Student: How does a binder grip a patch made largely of prolines, other nonpolar side chains and exposed backbone, with very little charge? That is the problem at this site on a Zn-ribbon domain-containing OB-fold protein from the Asgard group.

The target sequence is: MAERKEVYLGYSTDKAITPFFQKFLEALESGKLMKSKCTKCGAEYLPPRQHCQKDMSDCDLIEFTEREAKLYSYVIVDFAPASLSSKQPYIVAIGEFPSGLRLTAHITNPMGPPTVGMPLKLAFENQDKMATYKWLV

The starting nanobody is: QVQLVESGGGVVQPGRSLRLSCAASGFTFGYAWMGWYRQAPGKQRELVAYIFPRSGTTRYADSVKGRFTISRDNSKNTMYLQMNSLKPEDTAVYYCARFGATASSEDYWGQGTQVTVSS

Tutor: We can follow the replacements, comparing each design with the incumbent, the best one so far. All structures and binding changes here come from a computer model's assessment of the interface, not from measurement. Numbering runs sequentially along each chain, without an antibody scheme.

Student: What comes of changing the binder's arginine 59 to glycine in CDR2 and alanine 103 to glycine in CDR3?

Tutor: Predicted binding is reduced, so the start remains the incumbent. Neither design is placed reliably on the target, which leaves no contacts to explain the difference.

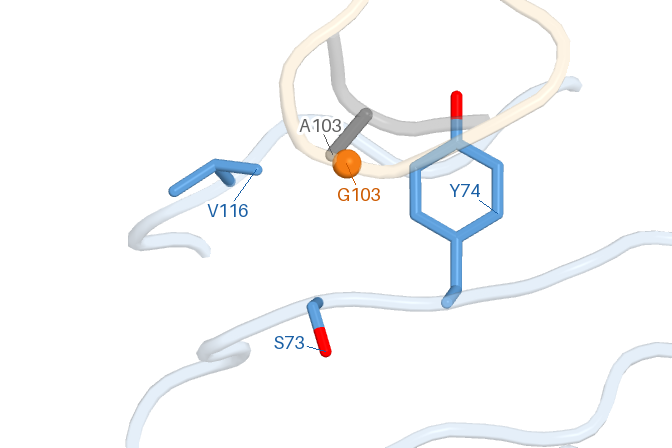
Alanine 103 to glycine near target Ser73, Tyr74 and Val116, with the old side chain gray, the new residue orange and the target's residues blue. Dashes in these pictures mark polar contacts in a single prediction; some don't hold up in repeat predictions, and the text doesn't count them.

Student: And tryptophan 33 to asparagine, in CDR1?

Tutor: This improves predicted binding and becomes the incumbent. The nanobody now takes up a defined position, with Asn33 just grazing target Ile76. Since asparagine contributes so little contact, the benefit may come from removing a bulky ring that obstructs docking.

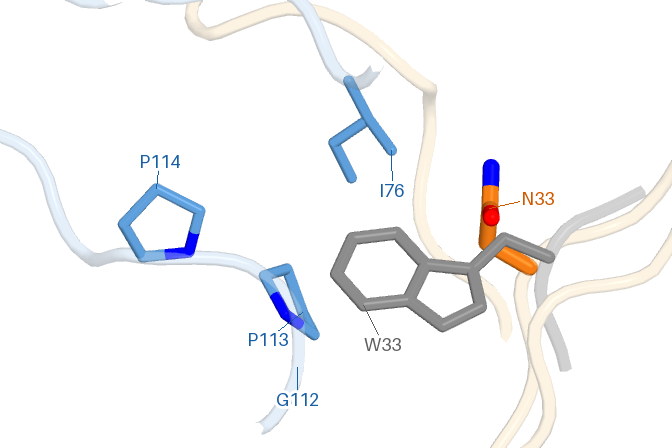
Tryptophan 33 to asparagine, with target Ile76, Gly112, Pro113 and Pro114.

Student: What about arginine 54 to isoleucine with arginine 59 to leucine, both in CDR2?

Tutor: Predicted binding is sharply reduced. In the incumbent, Arg54 lies against target Asp78 and Phe79, and its backbone hydrogen-bonds to Asp78. Arg59 bonds to the backbone of target Pro110 and rests on Met111. The new design has no dependable placement. Losing charge and hydrogen-bond donors may be responsible, but the two replacements cannot be separated here.

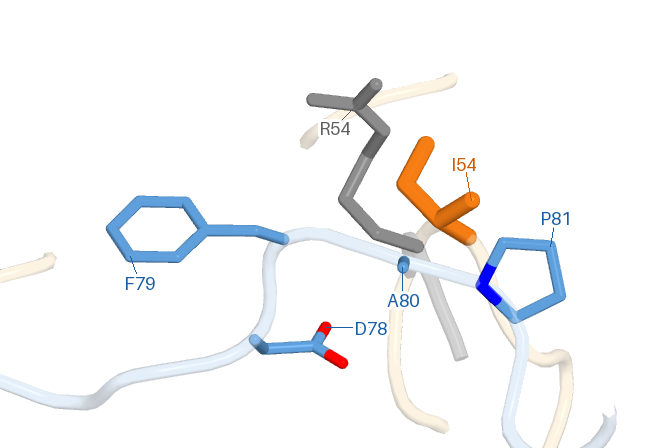
Arginine 54 to isoleucine, laid onto the earlier design's pose beside target Asp78, Phe79, Ala80 and Pro81.

Student: How does tyrosine 50 to arginine fare, in CDR2?

Tutor: It greatly reduces predicted binding. Tyr50 lies against target Gly112 and Pro113, whereas with arginine the docking becomes uncertain. Glycine and proline offer a surface that suits a flat ring, and a flexible, charged chain is probably a poor substitute.

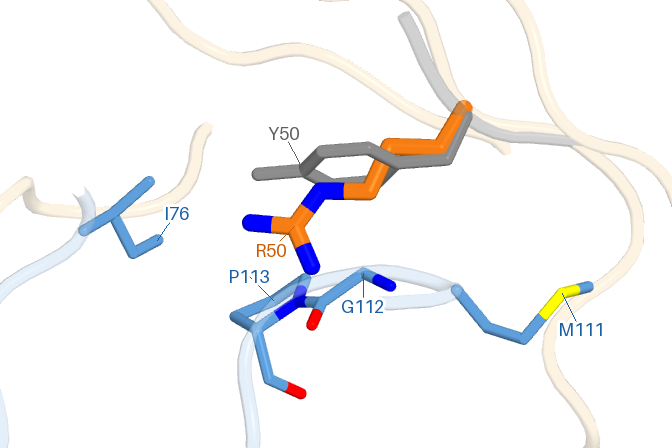
Arginine in place of tyrosine 50, overlaid on the earlier pose with target Ile76, Met111, Gly112 and Pro113.

Student: Suppose we change asparagine 33 to valine?

Tutor: Predicted binding is reduced, and Asn33 stays. Valine makes fuller contact with target Ile76, and hydrogen bonds appear from binder Tyr50 to the backbone of target Pro110 and from the backbone of binder Gly100 to target Tyr74. However, binder Leu47 and Arg59 lose contact with target Met111, as does binder Phe52 with Pro110. A closer fit in one spot seems to cost packing elsewhere.

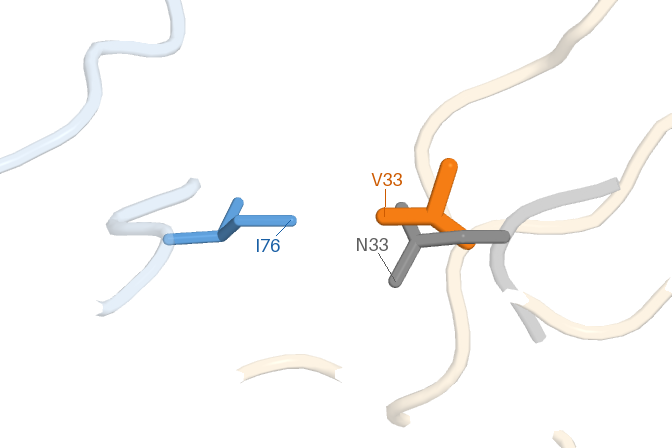
Asparagine 33 to valine, beside target Ile76.

Student: What does phenylalanine 99 to tyrosine do in CDR3?

Tutor: It reduces predicted binding. Phe99 rests on target Pro113, while the tyrosine design has no clear binding position. The only addition is a hydroxyl, which may be hard to accommodate at this nonpolar contact.

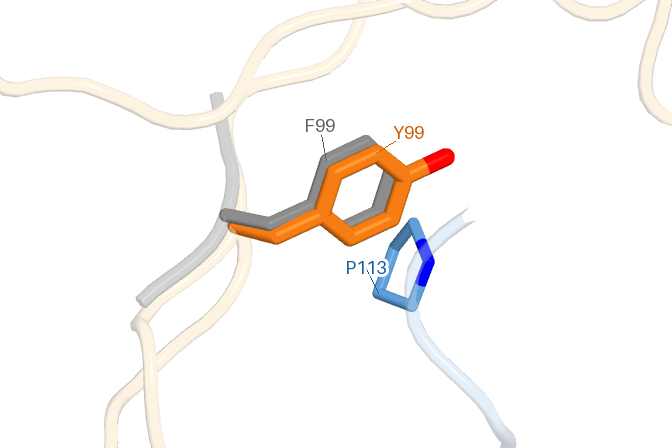
Phenylalanine 99 to tyrosine, beside target Pro113.

Student: And phenylalanine 52 to histidine, in CDR2?

Tutor: Predicted binding is much reduced. Phe52 sits among target Ile76, Pro89 and Pro110, and with histidine no reliable complex emerges. The smaller, more polar ring probably serves that hydrophobic cluster poorly.

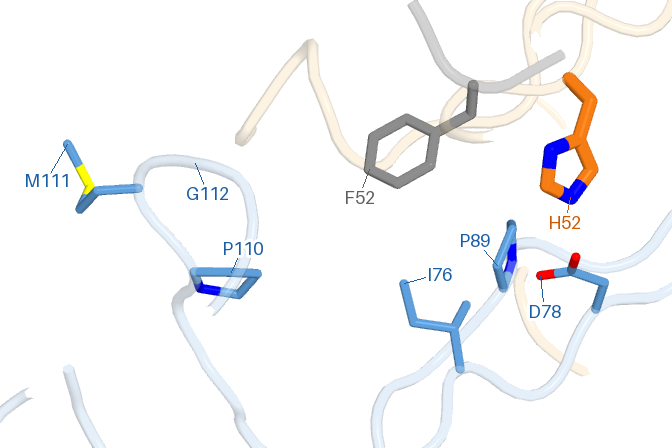
Phenylalanine 52 to histidine, with target residues including Ile76, Pro89 and Pro110.

Student: What about threonine 57 to isoleucine, in the same loop?

Tutor: Predicted binding is essentially unchanged, so the incumbent stands. Thr57 touches target Pro89, and isoleucine keeps that contact while also reaching Ala82. The extra contact brings no evident benefit.

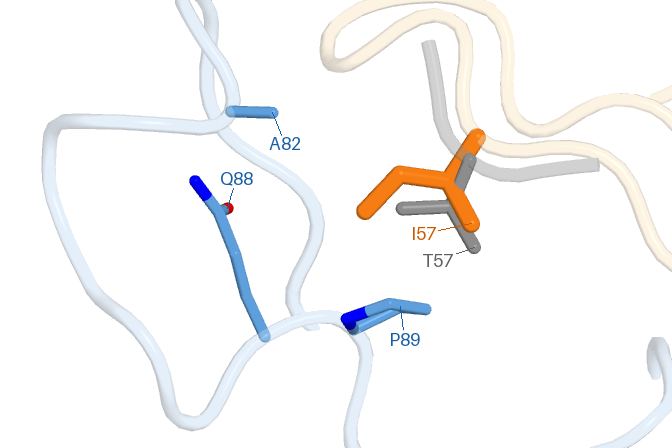
Threonine 57 to isoleucine, with target Ala82, Gln88 and Pro89.

Student: What follows from asparagine 33 to tryptophan, together with alanine 101 to serine in CDR3?

Tutor: The pair reduces predicted binding. In the incumbent, Asn33 brushes target Ile76 and Ala101 forms a backbone-to-backbone hydrogen bond with it. The new design cannot be placed with confidence. Tryptophan is the likelier cause, given the earlier comparison at position 33, though this design does not isolate it.

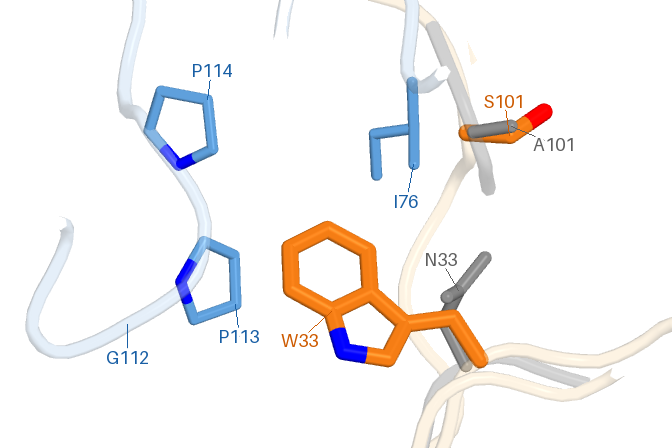
Asparagine 33 to tryptophan and alanine 101 to serine, with target Ile76, Gly112, Pro113 and Pro114.

Student: And alanine 101 to serine with aspartate 107 to asparagine, also in CDR3?

Tutor: Predicted binding stays about the same, and neither replacement is kept. Ser101 preserves the backbone bond to target Ile76, position 107 has no consistent target contact with either side chain, and binder Phe52 gains contact with target Gly112. Serine appears tolerable, which adds to the suspicion of tryptophan in the previous design.

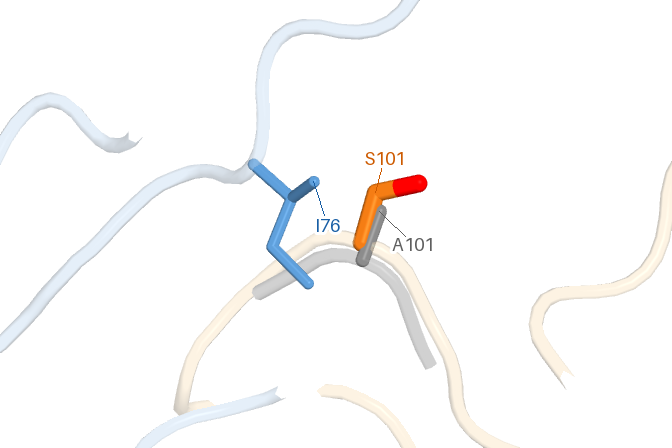
Alanine 101 to serine, beside target Ile76.

Student: How about phenylalanine 52 to tyrosine?

Tutor: That leaves predicted binding roughly unchanged, so Phe52 stays. Tyrosine still meets target Ile76 and Pro89, adds Asp78, and exchanges packing against Pro110 for a hydrogen bond to its backbone. Unlike histidine, it retains the six-membered ring, which may be what counts.

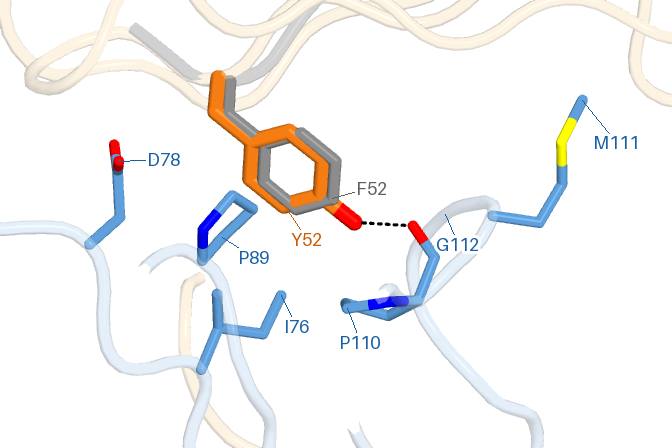
Phenylalanine 52 to tyrosine, with target residues including Ile76, Asp78, Pro89 and Pro110.

Student: What happens with arginine 54 to phenylalanine?

Tutor: Predicted binding is strongly reduced. Arginine's contacts with target Asp78 and Phe79 give way to an uncertain placement, this time through a single replacement. Its hydrogen bond uses backbone, which phenylalanine also has, so the missing feature may be positive charge near Asp78. That would fit the earlier Ile54 design too.

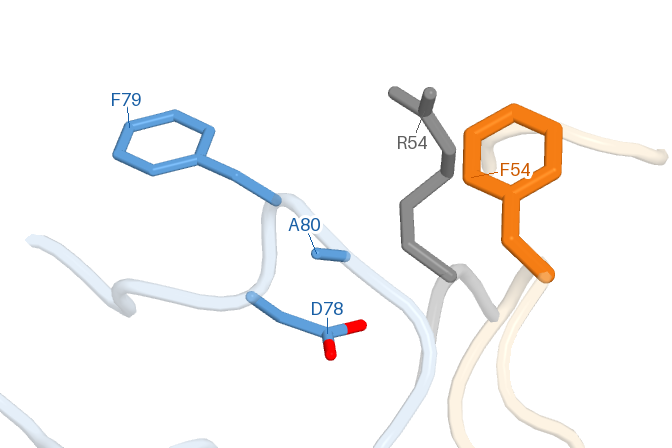
Arginine 54 to phenylalanine, laid onto the earlier pose near target Asp78, Phe79 and Ala80.

Student: And tyrosine 50 to isoleucine?

Tutor: Here predicted binding is reduced by a wide margin. Without the ring that covers target Gly112 and Pro113, the nanobody has no trustworthy position. Being hydrophobic is apparently not enough: isoleucine, like arginine, lacks an aromatic face.

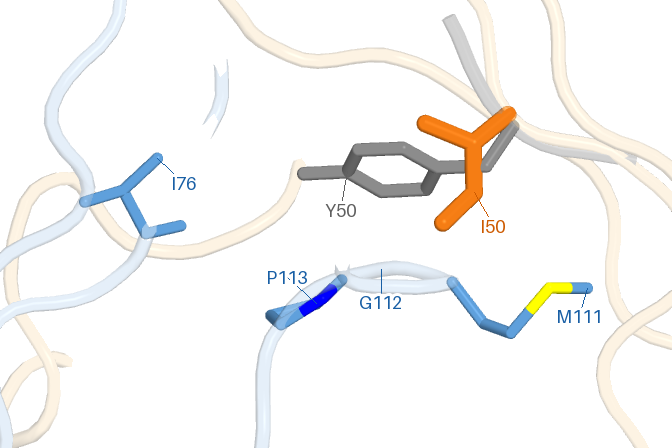
Tyrosine 50 to isoleucine, overlaid on the earlier pose with target Ile76, Met111, Gly112 and Pro113.

Student: What of proline 53 to alanine with threonine 57 to valine, both in CDR2?

Tutor: Predicted binding is improved, and both pass into the new incumbent. Ala53 only skims target Asp78, as proline does, and Val57 meets target Pro89, as threonine does, so the contacts do not explain the gain. Alanine might relax the loop and valine might better match the nonpolar Pro89, but neither can be credited alone.

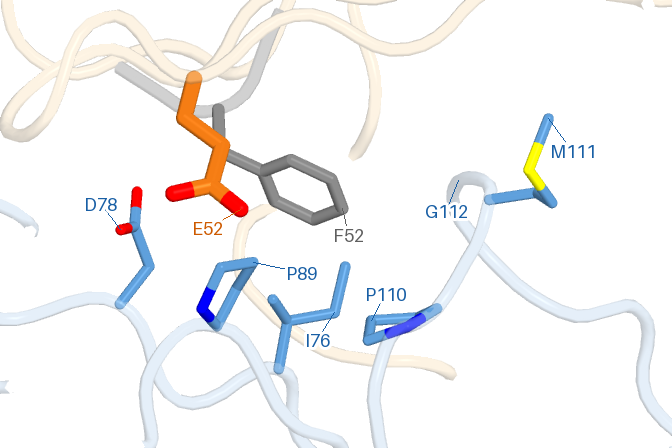
Phenylalanine 52 to glutamate, laid onto the earlier pose with target Ile76, Asp78, Pro89 and Pro110.

Student: Before that pair comes phenylalanine 52 to glutamate. How does it compare with the earlier incumbent, which still has Pro53 and Thr57?

Tutor: Predicted binding is greatly reduced, and glutamate is not kept. The packing against target Ile76, Pro89 and Pro110 gives way to uncertain docking, plausibly because a negative charge suits neither that cluster nor nearby Asp78. The design with Ala53 and Val57 therefore carries Phe52 forward.

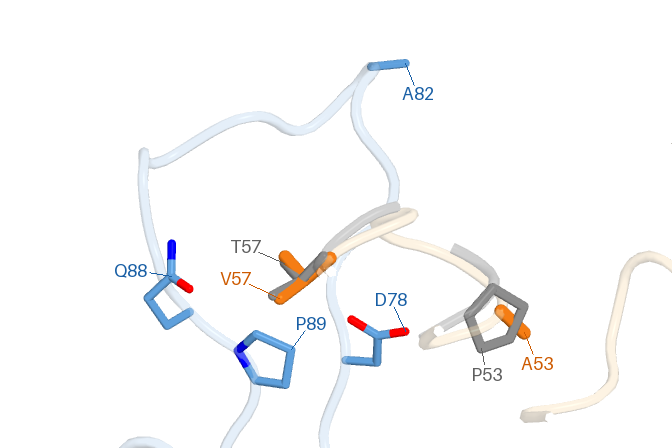
Proline 53 to alanine and threonine 57 to valine, with target Asp78, Ala82, Gln88 and Pro89.

Student: On that incumbent, what does tyrosine 50 to phenylalanine do?

Tutor: It improves predicted binding and is kept. The ring still covers target Gly112 and Pro113, while binder Phe52 loses a contact with target Asp78. Taken with arginine and isoleucine, this suggests that position 50 needs an aromatic ring and does better without a polar hydroxyl.

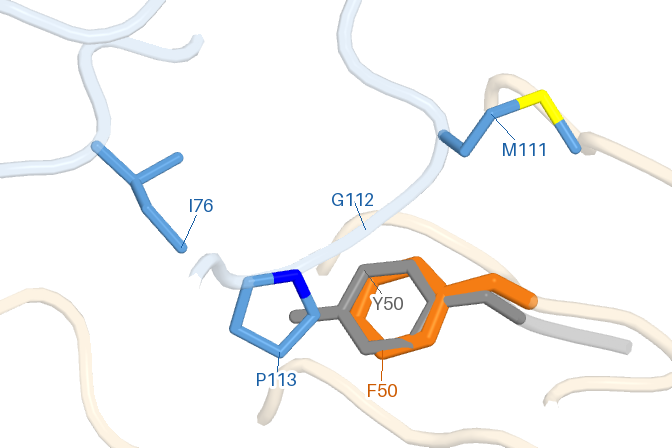
Tyrosine 50 to phenylalanine, with target Ile76, Met111, Gly112 and Pro113.

Student: Which design is best overall?

Tutor: The one carrying Asn33, Phe50, Ala53 and Val57. Its predicted binding is greatly improved over the start, although confidence in the modelled interface is only moderate.

Its sequence is: QVQLVESGGGVVQPGRSLRLSCAASGFTFGYANMGWYRQAPGKQRELVAFIFARSGVTRYADSVKGRFTISRDNSKNTMYLQMNSLKPEDTAVYYCARFGATASSEDYWGQGTQVTVSS

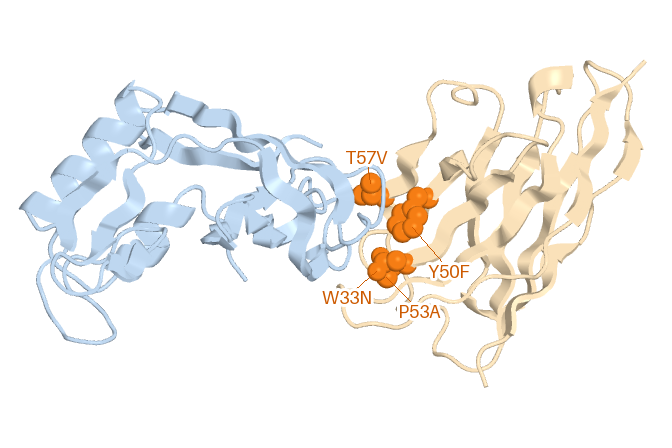
The whole final complex, with the target pale blue, the binder pale orange and side chains that differ from the start as orange spheres.

Student: So what does this target want from a binder?

Tutor: The predictions favor aromatic rings against its prolines: binder Phe50 on target Gly112 and Pro113, Phe99 on Pro113, and Phe52 among Ile76, Pro89 and Pro110. Tyrosine does about as well at 52, but less well at 50 and 99. Around these, framework Leu47 meets target Met111, and Val57, favored together with Ala53, meets target Pro89.

Polar contacts center on target Asp78 and exposed backbone. The backbones of binder Ala53, Arg54 and Ser55 bond to Asp78, as does the Ser55 side chain, and Arg59 bonds to target Gln88 and the Pro110 backbone. In CDR3, Ala101 and Ala103 pair backbone to backbone with target Ile76 and Tyr74, while Thr102 rests on Val75.

The predictions also favor keeping arginine at 54 and a small polar residue, asparagine, at 33. They argue against tryptophan or valine at 33, nonaromatic side chains at 50, histidine or glutamate at 52, and hydrophobic replacements for Arg54.